# Fitting a nanobody to a TrmB family regulator

How does a binder grip a surface where acids, bases and greasy side chains lie close together? Charged groups give up water at a cost, which a well-placed partner must repay, while nonpolar groups need a close fit. That is the problem posed by this site of helix, strand and loop on a TrmB family sugar-specific transcriptional regulator from Bdellovibrionota.

The target sequence is: MDNNRPSWTFFSNHGHIYFLLAANEDITAREIAMRVGITERAVLGIIQDLNEAGYIIKKKVGRANRYSIISDKTLRHPLESNVLLKDLVDLISKGKEN

The starting nanobody is: QVQLVESGGGLVQAGGSLRLSCAASGRTSSTSTMGWFRQAPGKERDIVAAIWWRRGSTYYADSVKGRFTISRDNAKNTVYLQMNSLKPEDTAVYYCNADEVDSDGYDIYDSWGQGTQVTVSS

Folding the sequences together gives this model.
Amino acid sequence: MDNNRPSWTFFSNHGHIYFLLAANEDITAREIAMRVGITERAVLGIIQDLNEAGYIIKKKVGRANRYSIISDKTLRHPLESNVLLKDLVDLISKGKEN
Amino acid sequence: QVQLVESGGGLVQAGGSLRLSCAASGRTSSTSTMGWFRQAPGKERDIVAAIWWRRGSTYYADSVKGRFTISRDNAKNTVYLQMNSLKPEDTAVYYCNADEVDSDGYDIYDSWGQGTQVTVSS
Repeated sequence: MDNNRPSWTFFSNHGHIYFLLAANEDITAREIAMRVGITERAVLGIIQDLNEAGYIIKKKVGRANRYSIISDKTLRHPLESNVLLKDLVDLISKGKEN
Repeated sequence: QVQLVESGGGLVQAGGSLRLSCAASGRTSSTSTMGWFRQAPGKERDIVAAIWWRRGSTYYADSVKGRFTISRDNAKNTVYLQMNSLKPEDTAVYYCNADEVDSDGYDIYDSWGQGTQVTVSS
């Protein structure tokens, strides 16, 4: 549900894309762009940022670019740098089981 | 585009060690990541380890963590995979891979070596 984007969100687009990749390794850059509401070129730039910083890795299966998240790292900002990304991903994926 | 030459494969008993080398030549200034992939018979090719060229950070598949070490020699444009405590399930063709990116960070080339066989006998 992204027909009415709020004026701000708690996560940056880096966070949004990281979580989308965590949920579906097969998601395409075009689908990410549609769901996040940015251009495909902007999605690819964010994927490069995540890859360069070591938060995702290319799987290189066949001809499709697929990415796995690397979640045994902490959040980047010093305020949250003691928090594992795995725990955050788990919380987001499980928060709706009730 | 870089050219990649692997070496160091062979036959080894379980528990033994091998060191693979991958020398990169040609235009190497655009290299972002180098790594090793392996393919066992009847399996898809799968990542083993990678090193981010600029940052020096490393990645390892869970199956090899603590046993394999990827390293680099920037002066020789060479990446190494030290494989210790080898197991029969490590038997595969090992491929060296390099990603090259443009100045904006977008992928331009994906280069592969010819592969080197590693066989671990039980």

Every structure and every effect on binding here is computed, not measured. Residues are numbered sequentially along each chain, without an antibody numbering scheme. Mutations are always in the binder, and each mutant is built from and compared with the incumbent, the best design so far.

## CDR1, CDR2 and the neighbouring CDR3

What would you expect Y59T to do to binding? Probably weaken it, according to the prediction. In CDR2, Y59 rests against target I57 and I70, and the mutant has no reliable docking position. Threonine is plausibly too short to cover these two nonpolar side chains.

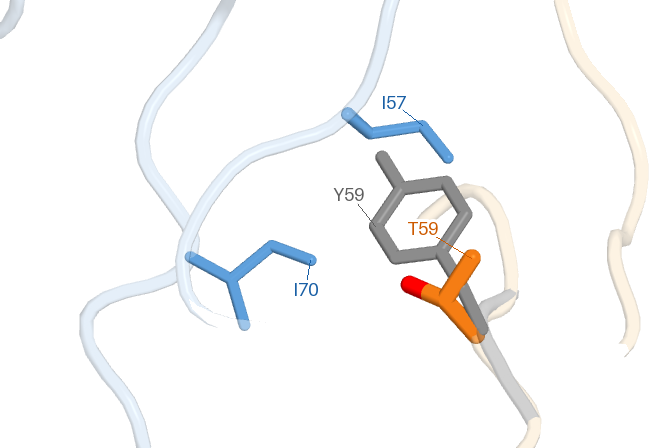
Y59T laid onto the incumbent's pose near target I57 and I70, with the old side chain gray, the new one orange and target residues blue. Throughout, dashed lines are the polar contacts of just the one model drawn; the description keeps to bonds found in a majority of the models.

If only mutants that improve binding are kept, does T33I qualify? It does: predicted binding goes up, and it becomes the incumbent. T33 in CDR1 only grazes target N51, whereas the larger isoleucine settles against it.

The framework contacts also rearrange. Binder F37 moves from target K60 to K58 and V61, and binder E44 gains a salt bridge with target R66. Binder D46 and N97 lose their bonds to target K59 and K60, respectively. The gain may therefore reflect a reseated interface as well as local packing.

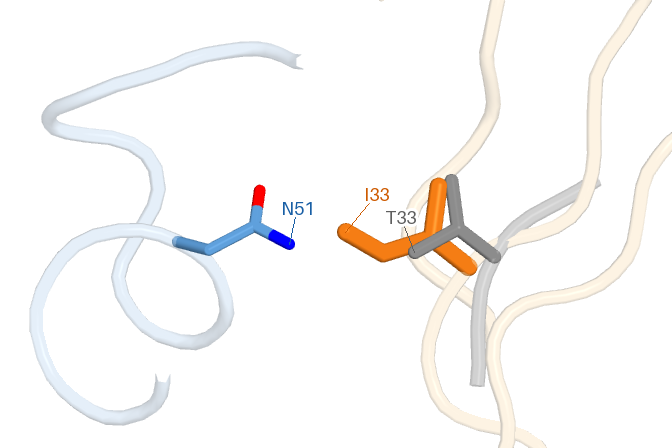
T33I beside target N51.

If W52N were the only difference, would binding stay the same? No, it is predicted to fall sharply. W52 in CDR2 hydrogen-bonds to the backbone of target N51 and E52 while lying against G54, I57 and I70. With asparagine, no convincing complex emerges. It can donate hydrogen bonds, but probably cannot replace the broad ring.

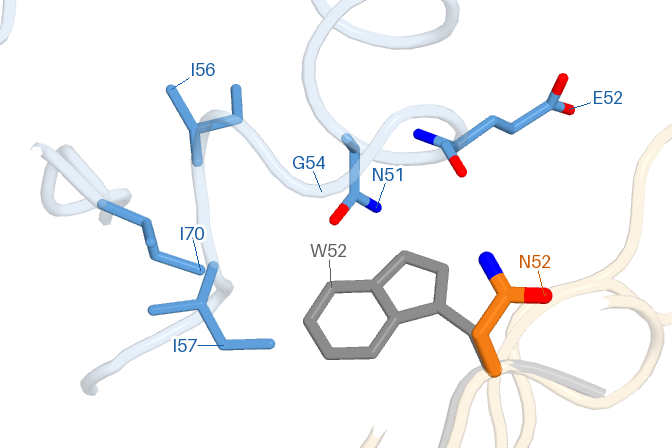
W52N laid onto the incumbent's pose near target N51, E52, G54, I57 and I70.

Does D110Y strengthen binding? No, modelled binding gets much weaker. D110 in CDR3 forms a salt bridge with target K58 and a hydrogen bond with N65. Tyrosine removes the charge and adds bulk, either of which could explain why the mutant finds no settled pose.

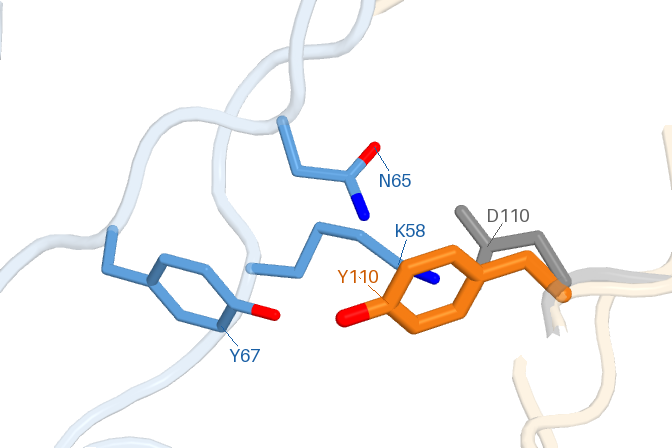
D110Y laid onto the incumbent's pose near target K58, N65 and Y67.

Does I33L/W52L compromise binding? Yes, severely, in the prediction. The mutant cannot be placed with confidence, leaving no support for I33's contact with target N51 or for W52's packing and backbone bonds. Leucine is greasy but lacks tryptophan's ring and hydrogen-bond donor. That fits the W52N result, although I33L may share the blame.

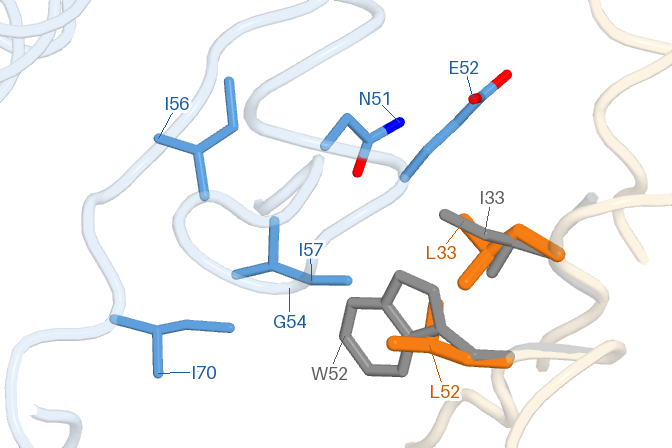
I33L/W52L laid onto the incumbent's pose near target N51, E52, G54, I57 and I70.

What should Y59H/V101I do to binding? The prediction is that it weakens it greatly. In the incumbent, Y59 covers target I57 and I70, and V101 in CDR3 touches target Q48 and E52. The mutant's placement is uncertain. Histidine is smaller and more polar than tyrosine, and isoleucine is bulkier than valine, but their effects cannot be separated.

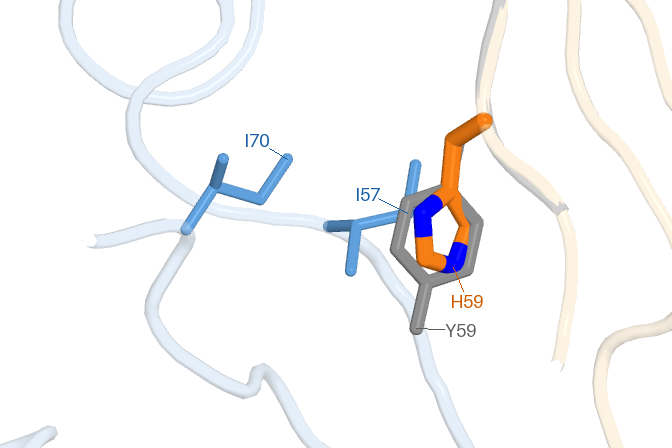
The Y59H mutation of Y59H/V101I, laid onto the incumbent's pose near target I57 and I70.

## CDR3 along the target helix

Does V101R earn a place as an improvement? Yes, computed binding rises, and it is the new incumbent. Valine offers only nonpolar contact to target Q48 and E52. Arginine still lies against Q48 and forms salt bridges with both D49 and E52, so it appears well matched to this acidic face. Binder D107 also gains a salt bridge with target R41, while binder R55 loses a hydrogen bond to the backbone of target A53.

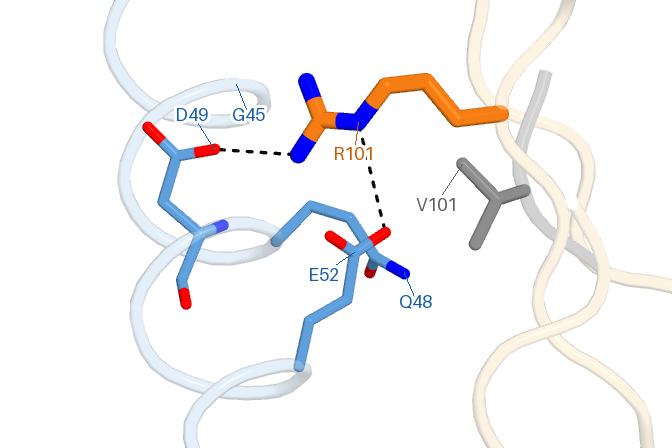
V101R with target G45, Q48, D49 and E52.

Would binding be unchanged by D99P alone? No, it is expected to drop steeply. D99 in CDR3 links two parts of the target, hydrogen-bonding to N51 and pairing with K58. Proline can do neither through its side chain and may also distort the loop. No dependable pose results.

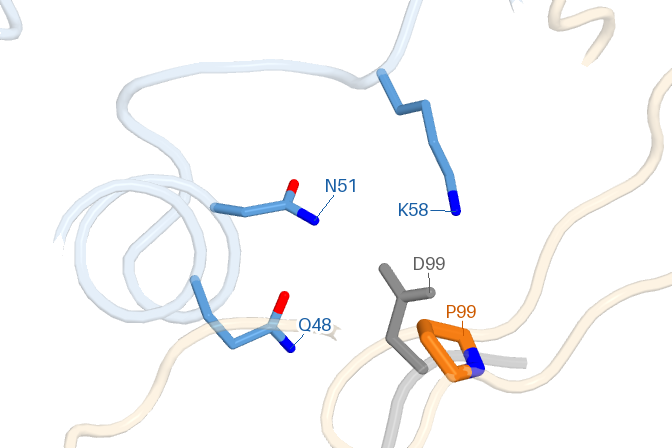
D99P laid onto the incumbent's pose near target Q48, N51 and K58.

Does D107E make binding stronger? No, predicted binding stays about the same, so the incumbent keeps D107. Both acids form a salt bridge with target R41, suggesting that this spot tolerates an extra methylene. Binder R55 regains its bond to the backbone of target A53, with no clear net benefit.

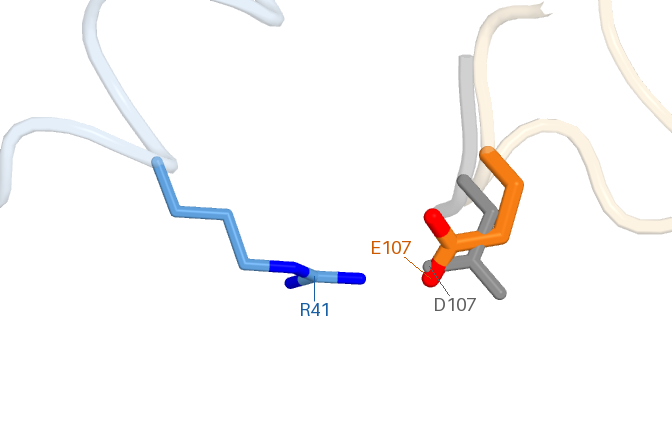
D107E beside target R41.

Is binding compromised by D99I? Yes, the computed loss is large. Isoleucine lacks proline's backbone constraint, yet it too leaves the complex poorly defined. The simplest reading of both mutants is that target N51 and K58 need the polar, charged partner that aspartate supplies.

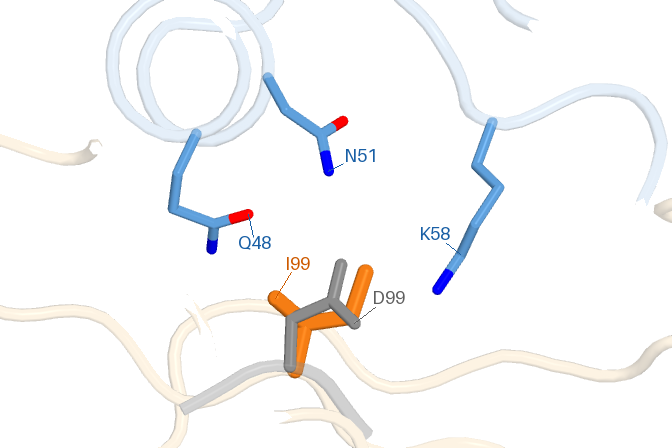
D99I laid onto the incumbent's pose near target Q48, N51 and K58.

What effect would you expect from R101Y? Much weaker binding is predicted. R101 lies along target Q48 and bridges to D49 and E52, while the tyrosine mutant has no credible pose. Lost charge is probably only part of the reason, since neutral valine docks in earlier designs. The rigid ring may also fit badly.

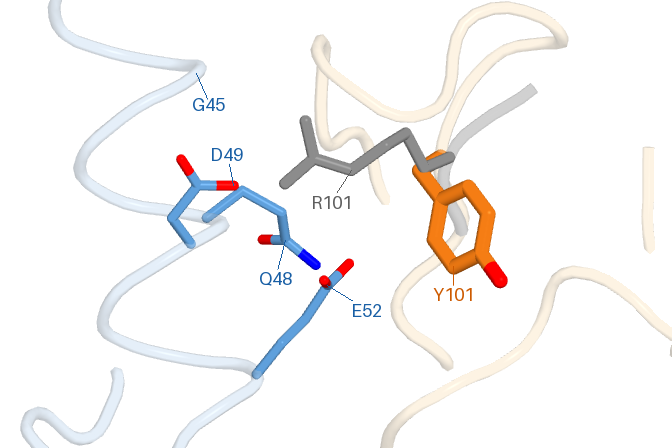
R101Y laid onto the incumbent's pose near target G45, Q48, D49 and E52.

Does S103P/Y106E qualify as an improvement? It does: modelled binding increases, and both CDR3 mutations pass into the incumbent. Position 103 has no lasting target contact as either serine or proline. Y106 lies against target R41, and glutamate keeps that contact while adding a salt bridge. The charge pair is an attractive explanation, though this mutant alone cannot assign credit.

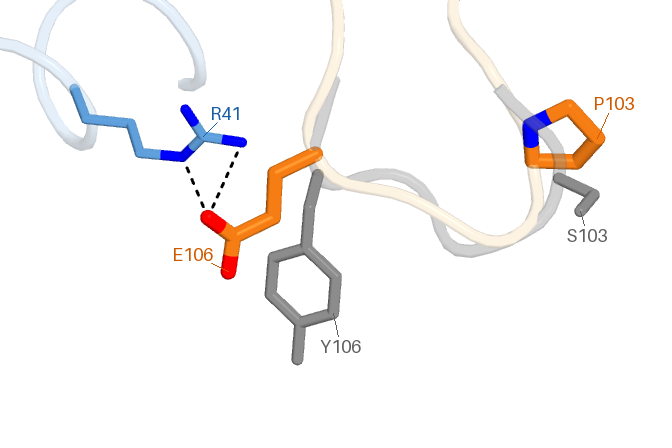
S103P/Y106E with target R41.

If the reversal E106Y were the only change, would binding hold steady? No, it is predicted to decrease. Tyrosine still touches target R41, but the salt bridge is gone. Because P103 stays in place, this comparison isolates a benefit from E106. Whether the proline helps remains unknown.

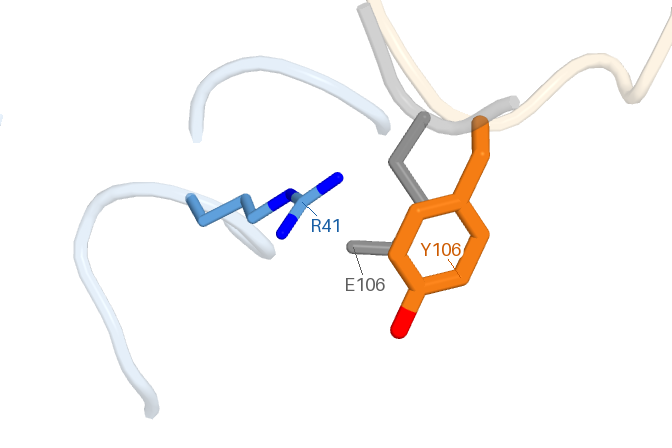
E106Y beside target R41.

Does R101T strengthen binding? No, computed binding becomes far weaker. In this incumbent, R101 hydrogen-bonds to the backbone of target G45, in addition to its contacts with Q48, D49 and E52. Short, neutral threonine is unlikely to span these partners, and no clear pose is found. The contacts do not explain why similarly sized valine docks in earlier designs.

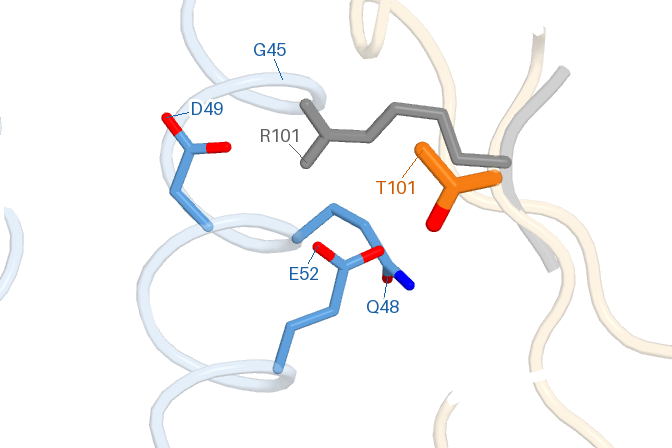
R101T laid onto the incumbent's pose near target G45, Q48, D49 and E52.

Does R101E compromise binding? Yes, heavily, by the prediction. The mutant docks nowhere with confidence. An acid replaces the base that pairs with target D49 and E52, probably turning attraction into repulsion.

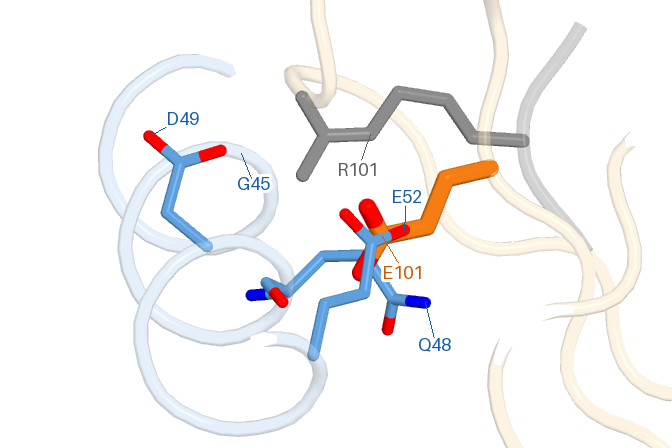
R101E laid onto the incumbent's pose near target G45, Q48, D49 and E52.

What would R101K/D107R do to binding? Probably weaken it, although the modelled complex holds together. Lysine keeps the salt bridge with target E52 but loses arginine's contacts with G45, Q48 and D49. R107 gives up the salt bridge with target R41 and only brushes Q48. Elsewhere, binder Y59 gains contact with target I70, and binder I33 loses contact with target E52. Either mutation could account for the decline.

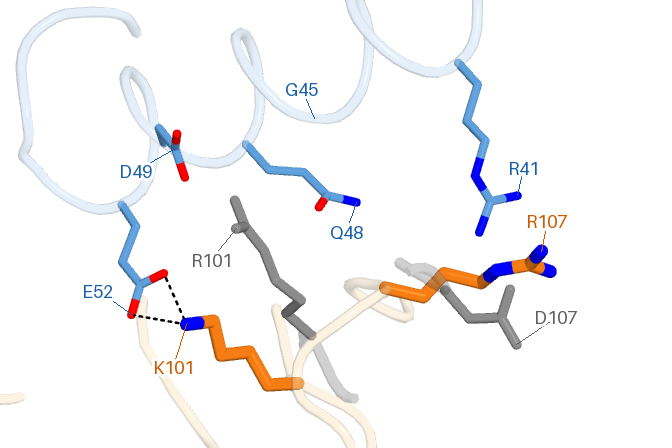
R101K/D107R with target R41, G45, Q48, D49 and E52.

## CDR2 against the target strand

Does Y59P qualify as a better binder? No, predicted binding falls a long way. Y59 rests on target I57 in the incumbent, and the proline mutant has no trustworthy pose. Proline removes the aromatic surface and may disturb the local backbone. Like the other substitutions here, it suggests that tyrosine's size and shape matter.

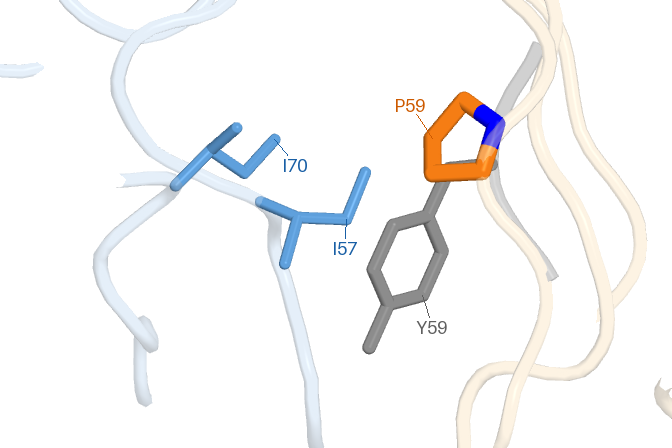
Y59P laid onto the incumbent's pose near target I57 and I70.

## The whole interface

Which design comes out best? The one carrying T33I/V101R/S103P/Y106E. It is predicted to bind far better than the start, with moderate confidence in the modelled interface.

Its sequence is: QVQLVESGGGLVQAGGSLRLSCAASGRTSSTSIMGWFRQAPGKERDIVAAIWWRRGSTYYADSVKGRFTISRDNAKNTVYLQMNSLKPEDTAVYYCNADERDPDGEDIYDSWGQGTQVTVSS

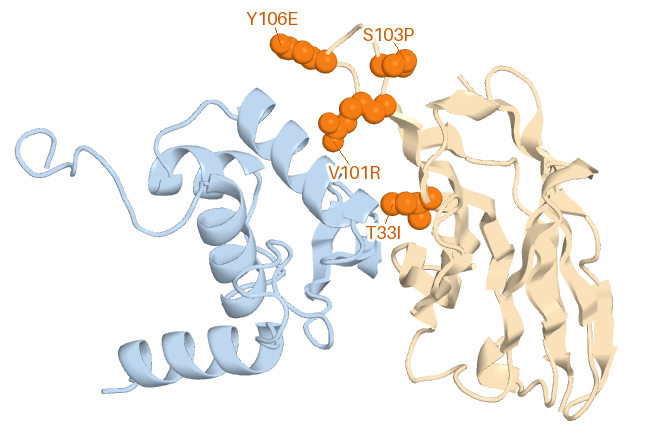
The final complex, with the target pale blue, the binder pale orange and the side chains that differ from the start as orange spheres.

What does this target want from a binder? The predictions favor large aromatics over the nonpolar patch around target I57 and I70: tryptophan at binder position 52, which also bonds to the target backbone, and tyrosine at 59. They favor isoleucine at 33 against target N51. Binder framework residues F37, I47 and W112 add contacts along target K58, K59 and V61, though none is tested by mutation.

In CDR3, the predictions favor charges matched to their neighbours. Arginine at 101 reaches target D49 and E52, and aspartates at 99 and 110 meet target K58. Glutamate at 106 and either acid at 107 pair with target R41.

They argue against shrinking the two CDR2 aromatics, replacing the acids at 99, 106 or 110 with uncharged residues, or putting a neutral or acidic side chain in place of R101.